# A minibinder against a Fibrobacter paralogous domain protein

The target was a Fibrobacter succinogenes major paralogous domain-containing protein from an unclassified Fibrobacter, possibly a single domain of it.

Target sequence: MVDERDGKIYKTVVIGSQTWMAENLNYADSVQTPSLKERSWCRNDDADECSIFGRLYTWIAAIDSISLANDANDPQNCGYGVVCDRLKDDALALAPVQGVCPNGWHLLSLAEWETLFESVGGCESDFWSVTQNESEDYHGRYAHYVFMTCYADYAFLQGSDRVKSNAMSVRCLED

Starting binder: KKYIKFDFDGEKESRLEQVKIFATAIEKLKEGKGEEAEEAVKKLPPKAQKKAREFLEKLKEELK

The predicted pose of the binder on its target:
Amino acid sequence: MVDERDGKIYKTVVIGSQTWMAENLNYADSVQTPSLKERSWCRNDDADECSIFGRLYTWIAAIDSISLANDANDPQNCGYGVVCDRLKDDALALAPVQGVCPNGWHLLSLAEWETLFESVGGCESDFWSVTQNESEDYHGRYAHYVFMTCYADYAFLQGSDRVKSNAMSVRCLED
Amino acid sequence: KKYIKFDFDGEKESRLEQVKIFATAIEKLKEGKGEEAEEAVKKLPPKAQKKAREFLEKLKEELK
Repeated sequence: MVDERDGKIYKTVVIGSQTWMAENLNYADSVQTPSLKERSWCRNDDADECSIFGRLYTWIAAIDSISLANDANDPQNCGYGVVCDRLKDDALALAPVQGVCPNGWHLLSLAEWETLFESVGGCESDFWSVTQNESEDYHGRYAHYVFMTCYADYAFLQGSDRVKSNAMSVRCLED
Repeated sequence: KKYIKFDFDGEKESRLEQVKIFATAIEKLKEGKGEEAEEAVKKLPPKAQKKAREFLEKLKEELK
């Protein structure tokens, strides 16, 4: 697939009826997408790392928080220290959130990751989900992510939480 | 390849060891060696043991 925003090309894989990005997102245009300003970078601040591993995005960048705040029909503050309605499990079950993904693609929810993780690859990799941690005990500071650990014929997918200011890789699912 | 959702406990370095232990437990249960599977589970951190037993009970039902 080609990201029309910057012309970058990504390998894809079809699993059942769904198409996944098989490479990490490497979108960097902070003028077109202001949510990226100071919220995404290459590993070790090394541009060569981006060509191998894609970019790392804070969760605020991954969800495109400014786009959510400017939604004409349902503006939502989904930033650090806030739990917003749009990124609760019930709202995510009704409609996907594009986030930083290309047009026609979306940032996976935790539920989508847990349902669809077969044949994706990416051992020892951490990926953001669009799902926030809704618990009052976490004060809107944490979001869910997934990681995969491989051993022998097994691949283990685990969901966890990390502070929204951390940066991780992003993969996208076609709408 | 067999894809498994499982919540491990602790730091990244200990996750691989927990994955090895849990994979051993799964193989023992598939071999009909339930007591050996439980002995493997006991090597996991206490929080991971509860989740491992829940998974193995579901697997046991599937094997019937």

All structures and binding effects described here were predicted by computation, and none was measured.

## Helix 1 and the N-terminal loop

The mutation L16F, in the binder's first helix, was predicted to be harmless but no help. The starting design could not be placed reliably on the target, and exchanging leucine for an aromatic ring did not change that. The starting design remained the parent.

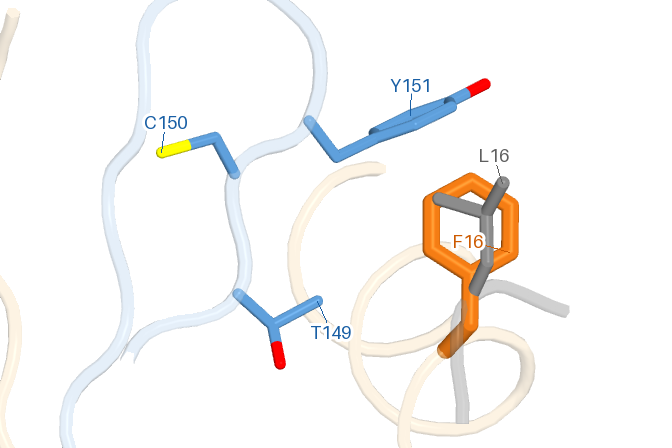
The binder's L16F mutation beside target Thr149, Cys150 and Tyr151, with the old side chain gray, the new one orange and target residues blue. Throughout, dashed lines are the polar contacts of just the one model drawn; a bond that most other predictions lack is treated as absent in the text.

Y3A, in the binder's N-terminal loop, was also predicted to be neutral. Cutting the tyrosine back to a methyl group left the binding mode just as uncertain, and the mutation was not kept.

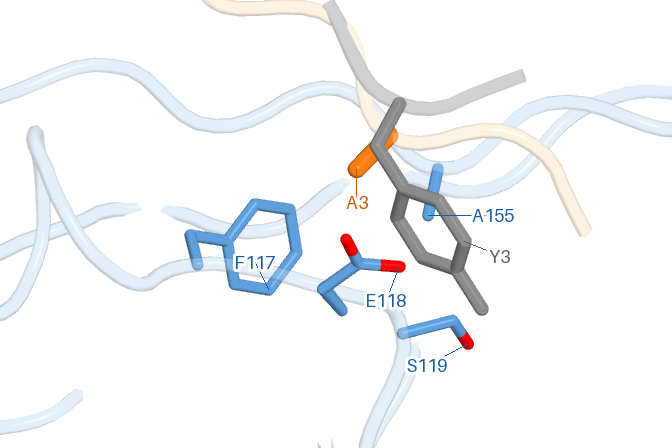
Y3A with target Phe117, Glu118, Ser119 and Ala155.

A mutant combining Y3L, K5L and K30E was predicted to be harmful. It put two leucines in the loop and reversed a charge in helix 1. With neither parent nor mutant reliably docked, no contact explained the decline, and no single mutation could be blamed.

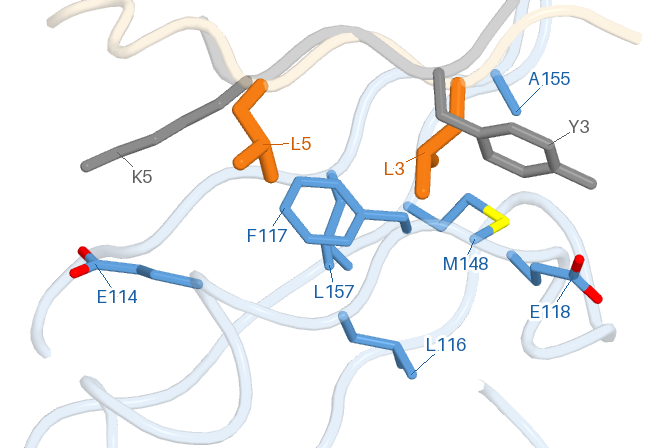
Y3L and K5L with target Glu114, Leu116, Phe117, Glu118, Ala155 and Leu157.

Together, Y3I, D7T and E27N were predicted to be helpful, and this mutant became the parent. A defined interface appeared. Binder Ile3 rested against target Phe117 and Glu118, while Thr7 grazed target Glu114 and the Leu157 to Gly159 stretch. In helix 1, Asn27 lay against target Tyr154 and hydrogen-bonded to it. Removing two negative charges may have suited this acidic target, but the credit belonged to the three mutations jointly.

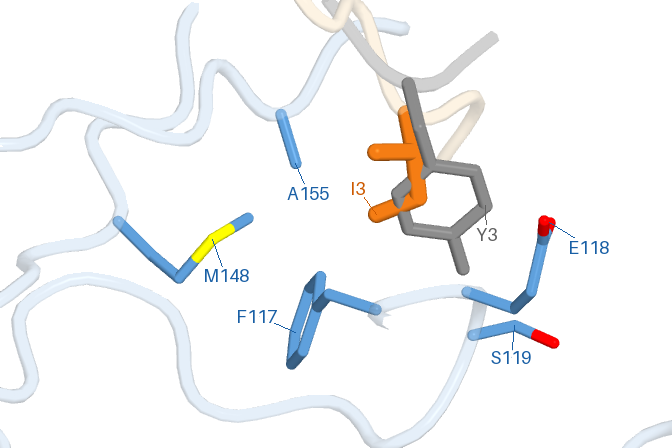
Y3I with target Phe117, Glu118, Ser119, Met148 and Ala155.

The helix mutations K12R, I26Y and K30G were predicted to be very harmful as a set. In the parent, binder Lys12 formed a salt bridge with target Asp126 and lay along Phe147, close to the like-charged Arg162. Binder Ile26 touched target Tyr154, and Lys30 hydrogen-bonded to that same tyrosine. The mutant had no dependable binding mode. A bulkier cation near Arg162, crowding at Tyr154 or a helix-weakening glycine could each have contributed.

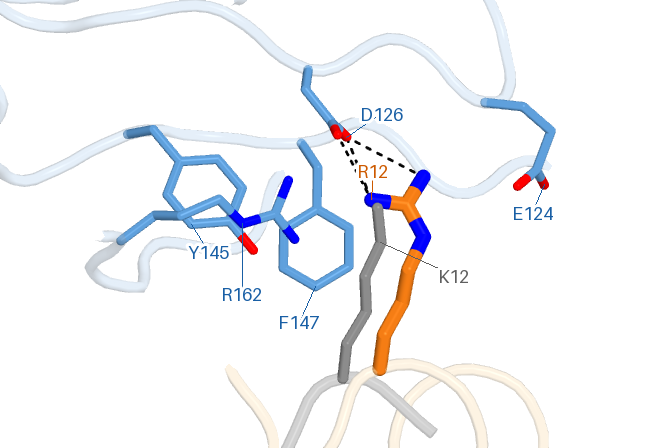
K12R with target Asp126, Tyr145, Phe147 and Arg162.

## Loop positions 6 and 3

For F6Y, the prediction was severe harm. Binder Phe6 had hydrogen-bonded through its backbone to target Gln158, and the mutant could no longer be docked with confidence. Tyrosine could make the same backbone bond, so that contact did not explain the loss. The added hydroxyl may have disturbed the way the loop sat against the rest of the binder.

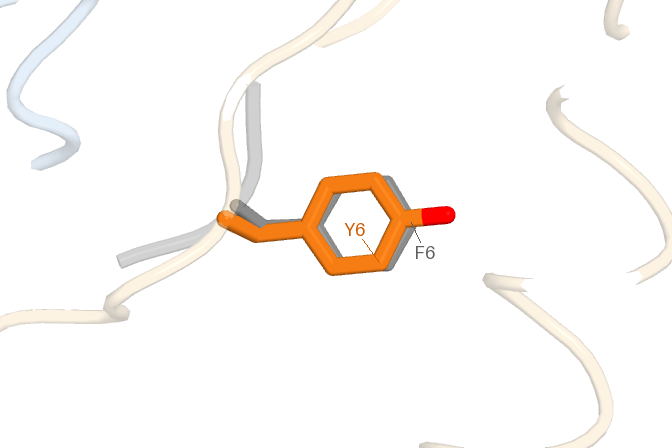
F6Y, with no target residue near enough to be drawn.

I3V was predicted to be harmless, with no real gain. The shorter side chain touched target Glu118 and Ser119, where isoleucine had touched Phe117 and Glu118. Elsewhere, binder Thr7 gained a hydrogen bond to the backbone of target Gly159, Arg15 gained one to target Ser160, and Ala23 met target Tyr154. These additions brought no net advantage, and the parent kept Ile3.

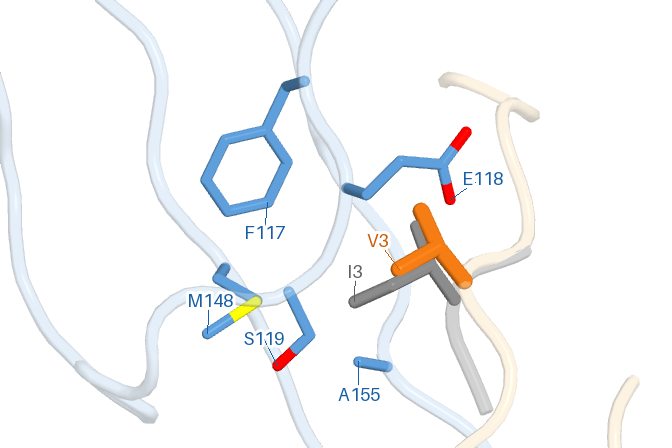
I3V with target Phe117, Glu118, Ser119, Met148 and Ala155.

## Helix position 22

Harm was predicted for F22V. The parent's Phe22 lay against target Phe156, one aromatic ring against another, and with valine the binder's placement became uncertain. The small branched side chain probably could not cover the same nonpolar surface.

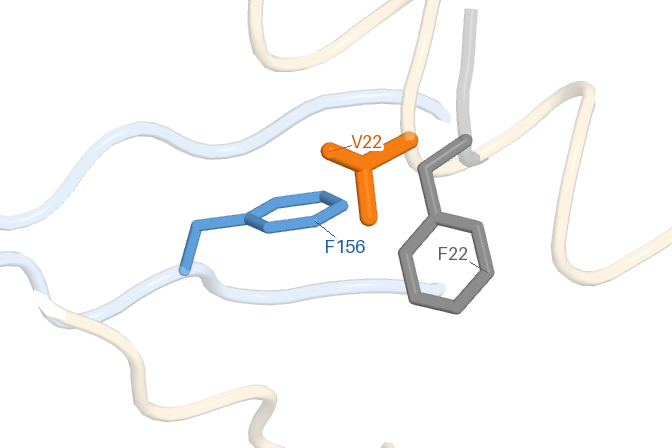
F22V with target Phe156.

F22Y, at the same position, was predicted to be strongly harmful. The ring was preserved, yet the defined complex, with its contact to target Phe156, was again lost. The two mutants suggested that this site needed both bulk and a nonpolar tip, perhaps because a hydroxyl would be buried without a partner. Phe22 stayed.

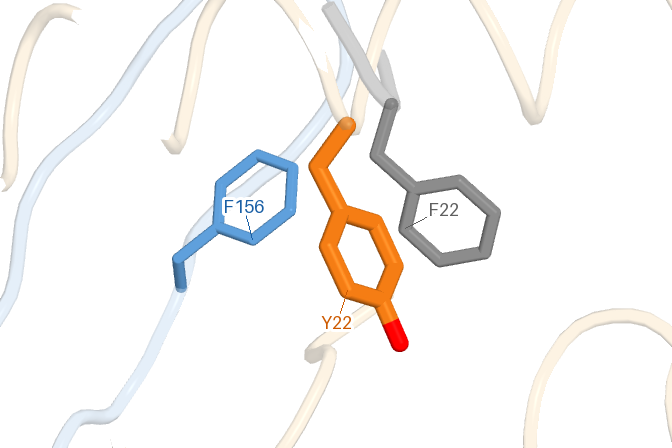
F22Y with target Phe156.

## The loop and the start of helix 1

The T7Y mutant was predicted to be harmful. Binder Thr7 had only skimmed target Glu114, Leu157, Gln158 and Gly159, and tyrosine left the complex without a reliable arrangement. Light contact evidently did not guarantee room for a large ring.

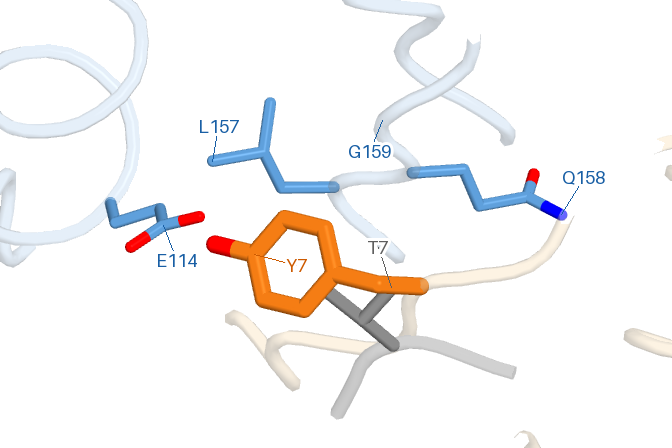
T7Y with target Glu114, Leu157, Gln158 and Gly159.

I3L was predicted to be helpful and gave the new parent. Leucine kept the contacts with target Phe117 and Glu118 and also reached Ala155, although binder Lys5 lost a hydrogen bond to the backbone of target Thr115. Leucine branches farther from the main chain than isoleucine or valine, which may have fitted this patch better. It had also appeared in the unfavorable Y3L, K5L and K30E mutant, where the other mutations or the different background had presumably masked its value.

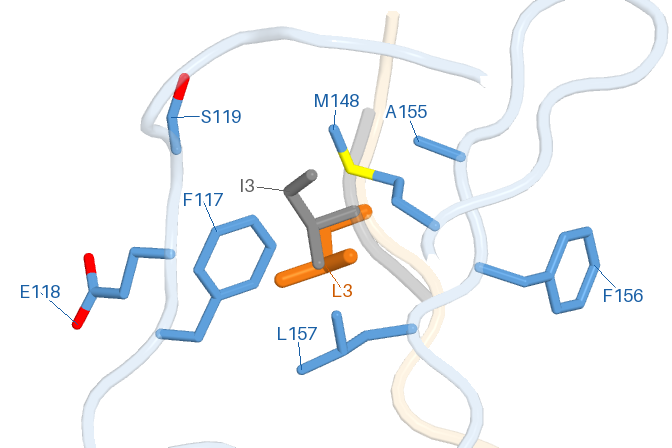
I3L with target Phe117, Glu118, Met148, Ala155, Phe156 and Leu157.

Repeated in the Leu3 parent, F6Y was again predicted to be very harmful. The binding mode that included the backbone bond from binder Phe6 to target Gln158 gave way to an uncertain one. Intolerance of the hydroxyl thus held with either isoleucine or leucine at position 3.

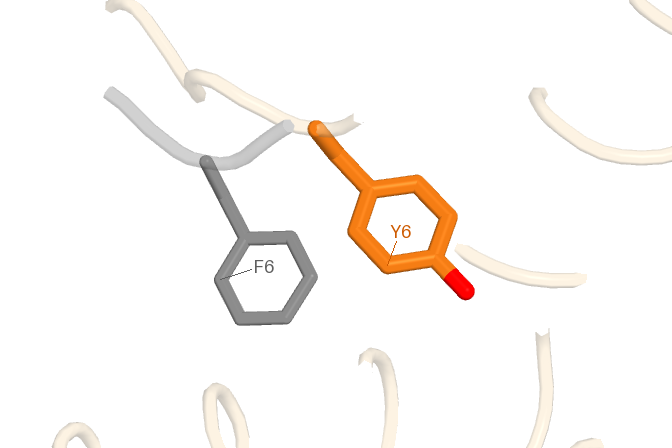
F6Y in the Leu3 parent, with no target residue within drawing range.

A large harmful effect was predicted for R15L. Binder Arg15, in helix 1, had lain against target Phe147 and Gln158 and hydrogen-bonded to the backbone of Gly159. The leucine mutant could not be positioned reliably. Leucine offered a nonpolar surface but lacked arginine's reach and hydrogen-bond donors, which this site appeared to need.

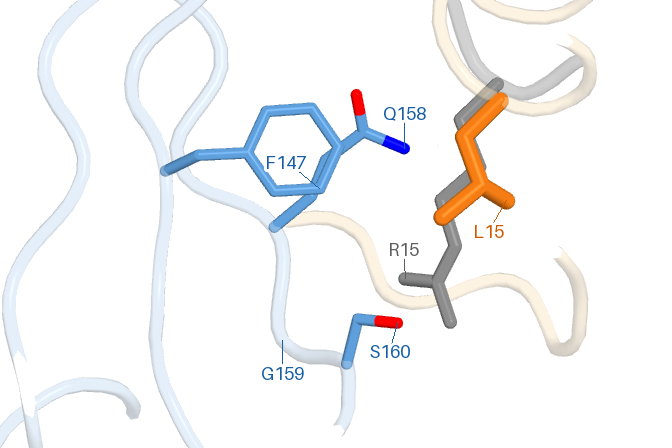
R15L with target Phe147, Gln158, Gly159 and Ser160.

T7W was predicted to be highly harmful. Here the complex remained well defined, and tryptophan pressed against target Leu110, Gln158 and Gly159, where threonine had only brushed Leu157 to Gly159. Binder Phe8 gained a contact with target Gln158 but lost its backbone hydrogen bond to it. The salt bridge to target Asp126 passed from binder Lys12 to Arg15, which now lay near the like-charged target Arg162, and binder Lys1 left target Cys150. The large ring seemed to win local contact by displacing its neighbors, in keeping with the poor result for tyrosine.

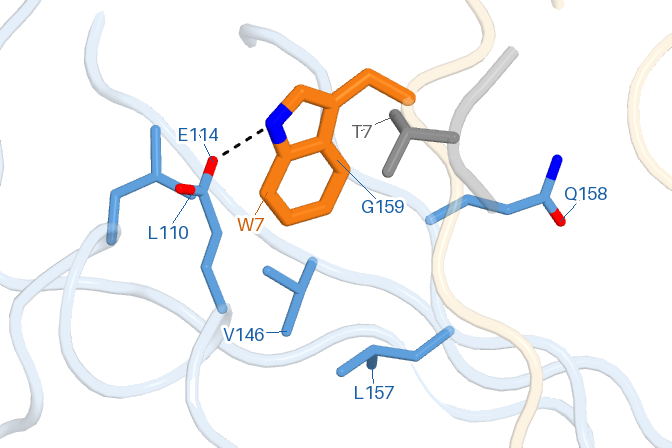
T7W with target Leu110, Glu114, Leu157, Gln158 and Gly159.

L3Q was predicted to do great harm. The binder's leucine had covered target Phe117, Glu118 and Ala155, and with glutamine no trustworthy complex emerged. Since the two side chains are of similar size, the likely cause was a polar amide on a patch that favored hydrocarbon. Leu3 was retained.

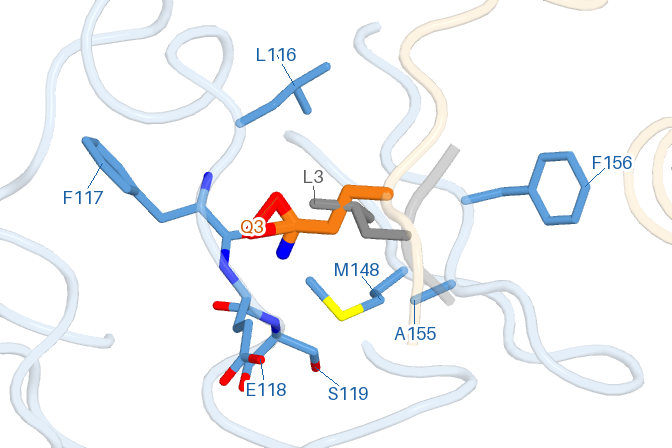
L3Q with target Leu116, Phe117, Glu118, Met148 and Ala155.

## The helix face and loop position 8

The helix mutation K20Q was predicted to be harmful. Lysine and glutamine both lay against target Tyr151, so the contacts did not account for the difference. Lysine's positive charge may have been useful near the aromatic ring or the acidic target surface, and the parent kept it.

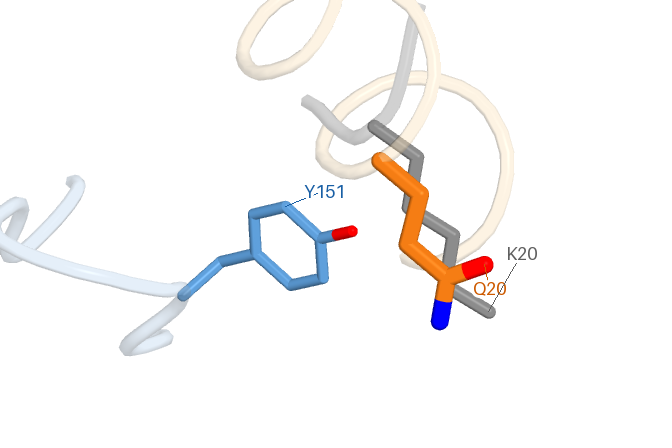
K20Q with target Tyr151.

With F8A, the predicted harm was large. Binder Phe8 had made a backbone hydrogen bond to target Gln158, and the alanine mutant had no clear placement. Alanine retains the backbone groups, so the missing ring was the likelier cause. It may have braced the loop in position for that bond.

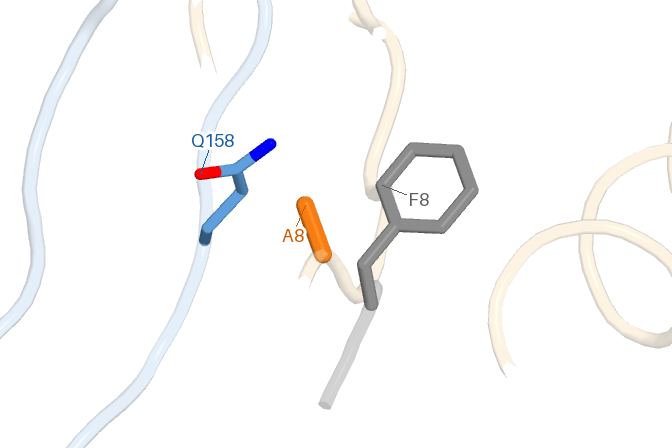
F8A with target Gln158.

L16V was predicted to be very helpful and was carried forward. Binder Val16 touched target Thr149, as leucine had, and the only other difference in contacts was that binder Ala23 no longer touched target Phe156. This did not explain so large a gain. A compact side chain may have let the helix settle more comfortably on the target's strands. Phenylalanine had been tried here only in the poorly defined starting design, so it offered little test of that idea.

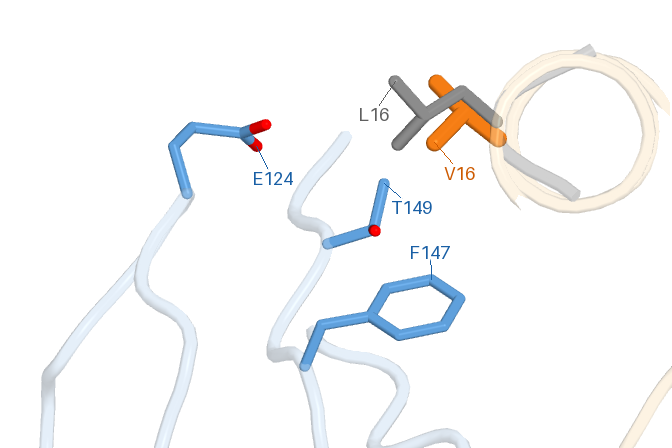
L16V with target Glu124, Phe147 and Thr149.

## What the target wanted from a binder

The L16V mutant was the best design overall. It carried Y3L, D7T, L16V and E27N, had a confidently modelled interface, and was predicted to bind far better than the starting design.

Final binder: KKLIKFTFDGEKESRVEQVKIFATAINKLKEGKGEEAEEAVKKLPPKAQKKAREFLEKLKEELK

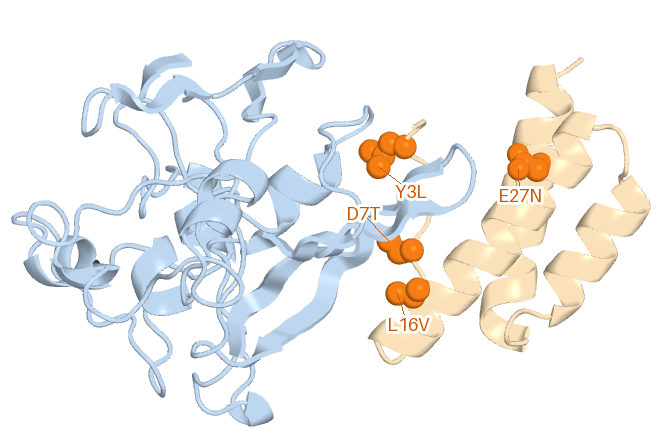
The final complex, with the target pale blue, the binder pale orange and the side chains that differ from the start as orange spheres.

The predictions favored an extended loop along the target's strand edge, with a helix covering the neighboring aromatic residues. Binder Lys2 and Ile4 paired backbone to backbone with the target's Asp153 to Ala155 stretch, and the backbones of Phe6 and Phe8 bonded to target Gln158. Target Phe156 was central, surrounded by binder Ile4, Phe6, Phe8, Val19 and Phe22.

In the loop, the preferred side chains were nonpolar leucine at position 3, against target Leu116, Phe117, Glu118 and Ala155, phenylalanine at 6 and 8, and a small residue such as threonine at 7. In the helix, they were arginine at 15 for hydrogen bonds to target Gly159 and Ser160, compact valine at 16 against Thr149, lysine at 20 against Tyr151, and phenylalanine at 22. Binder Lys12 paired with target Asp126, and Ile26 and Asn27 met Tyr154, although these positions were never varied alone.

The changes predicted to weaken binding, and so best avoided, were a polar amide at binder position 3, a ring hydroxyl at 6 or 22, a large aromatic at 7, a small side chain at 8 or 22, and the uncharged replacements tried at 15 and 20.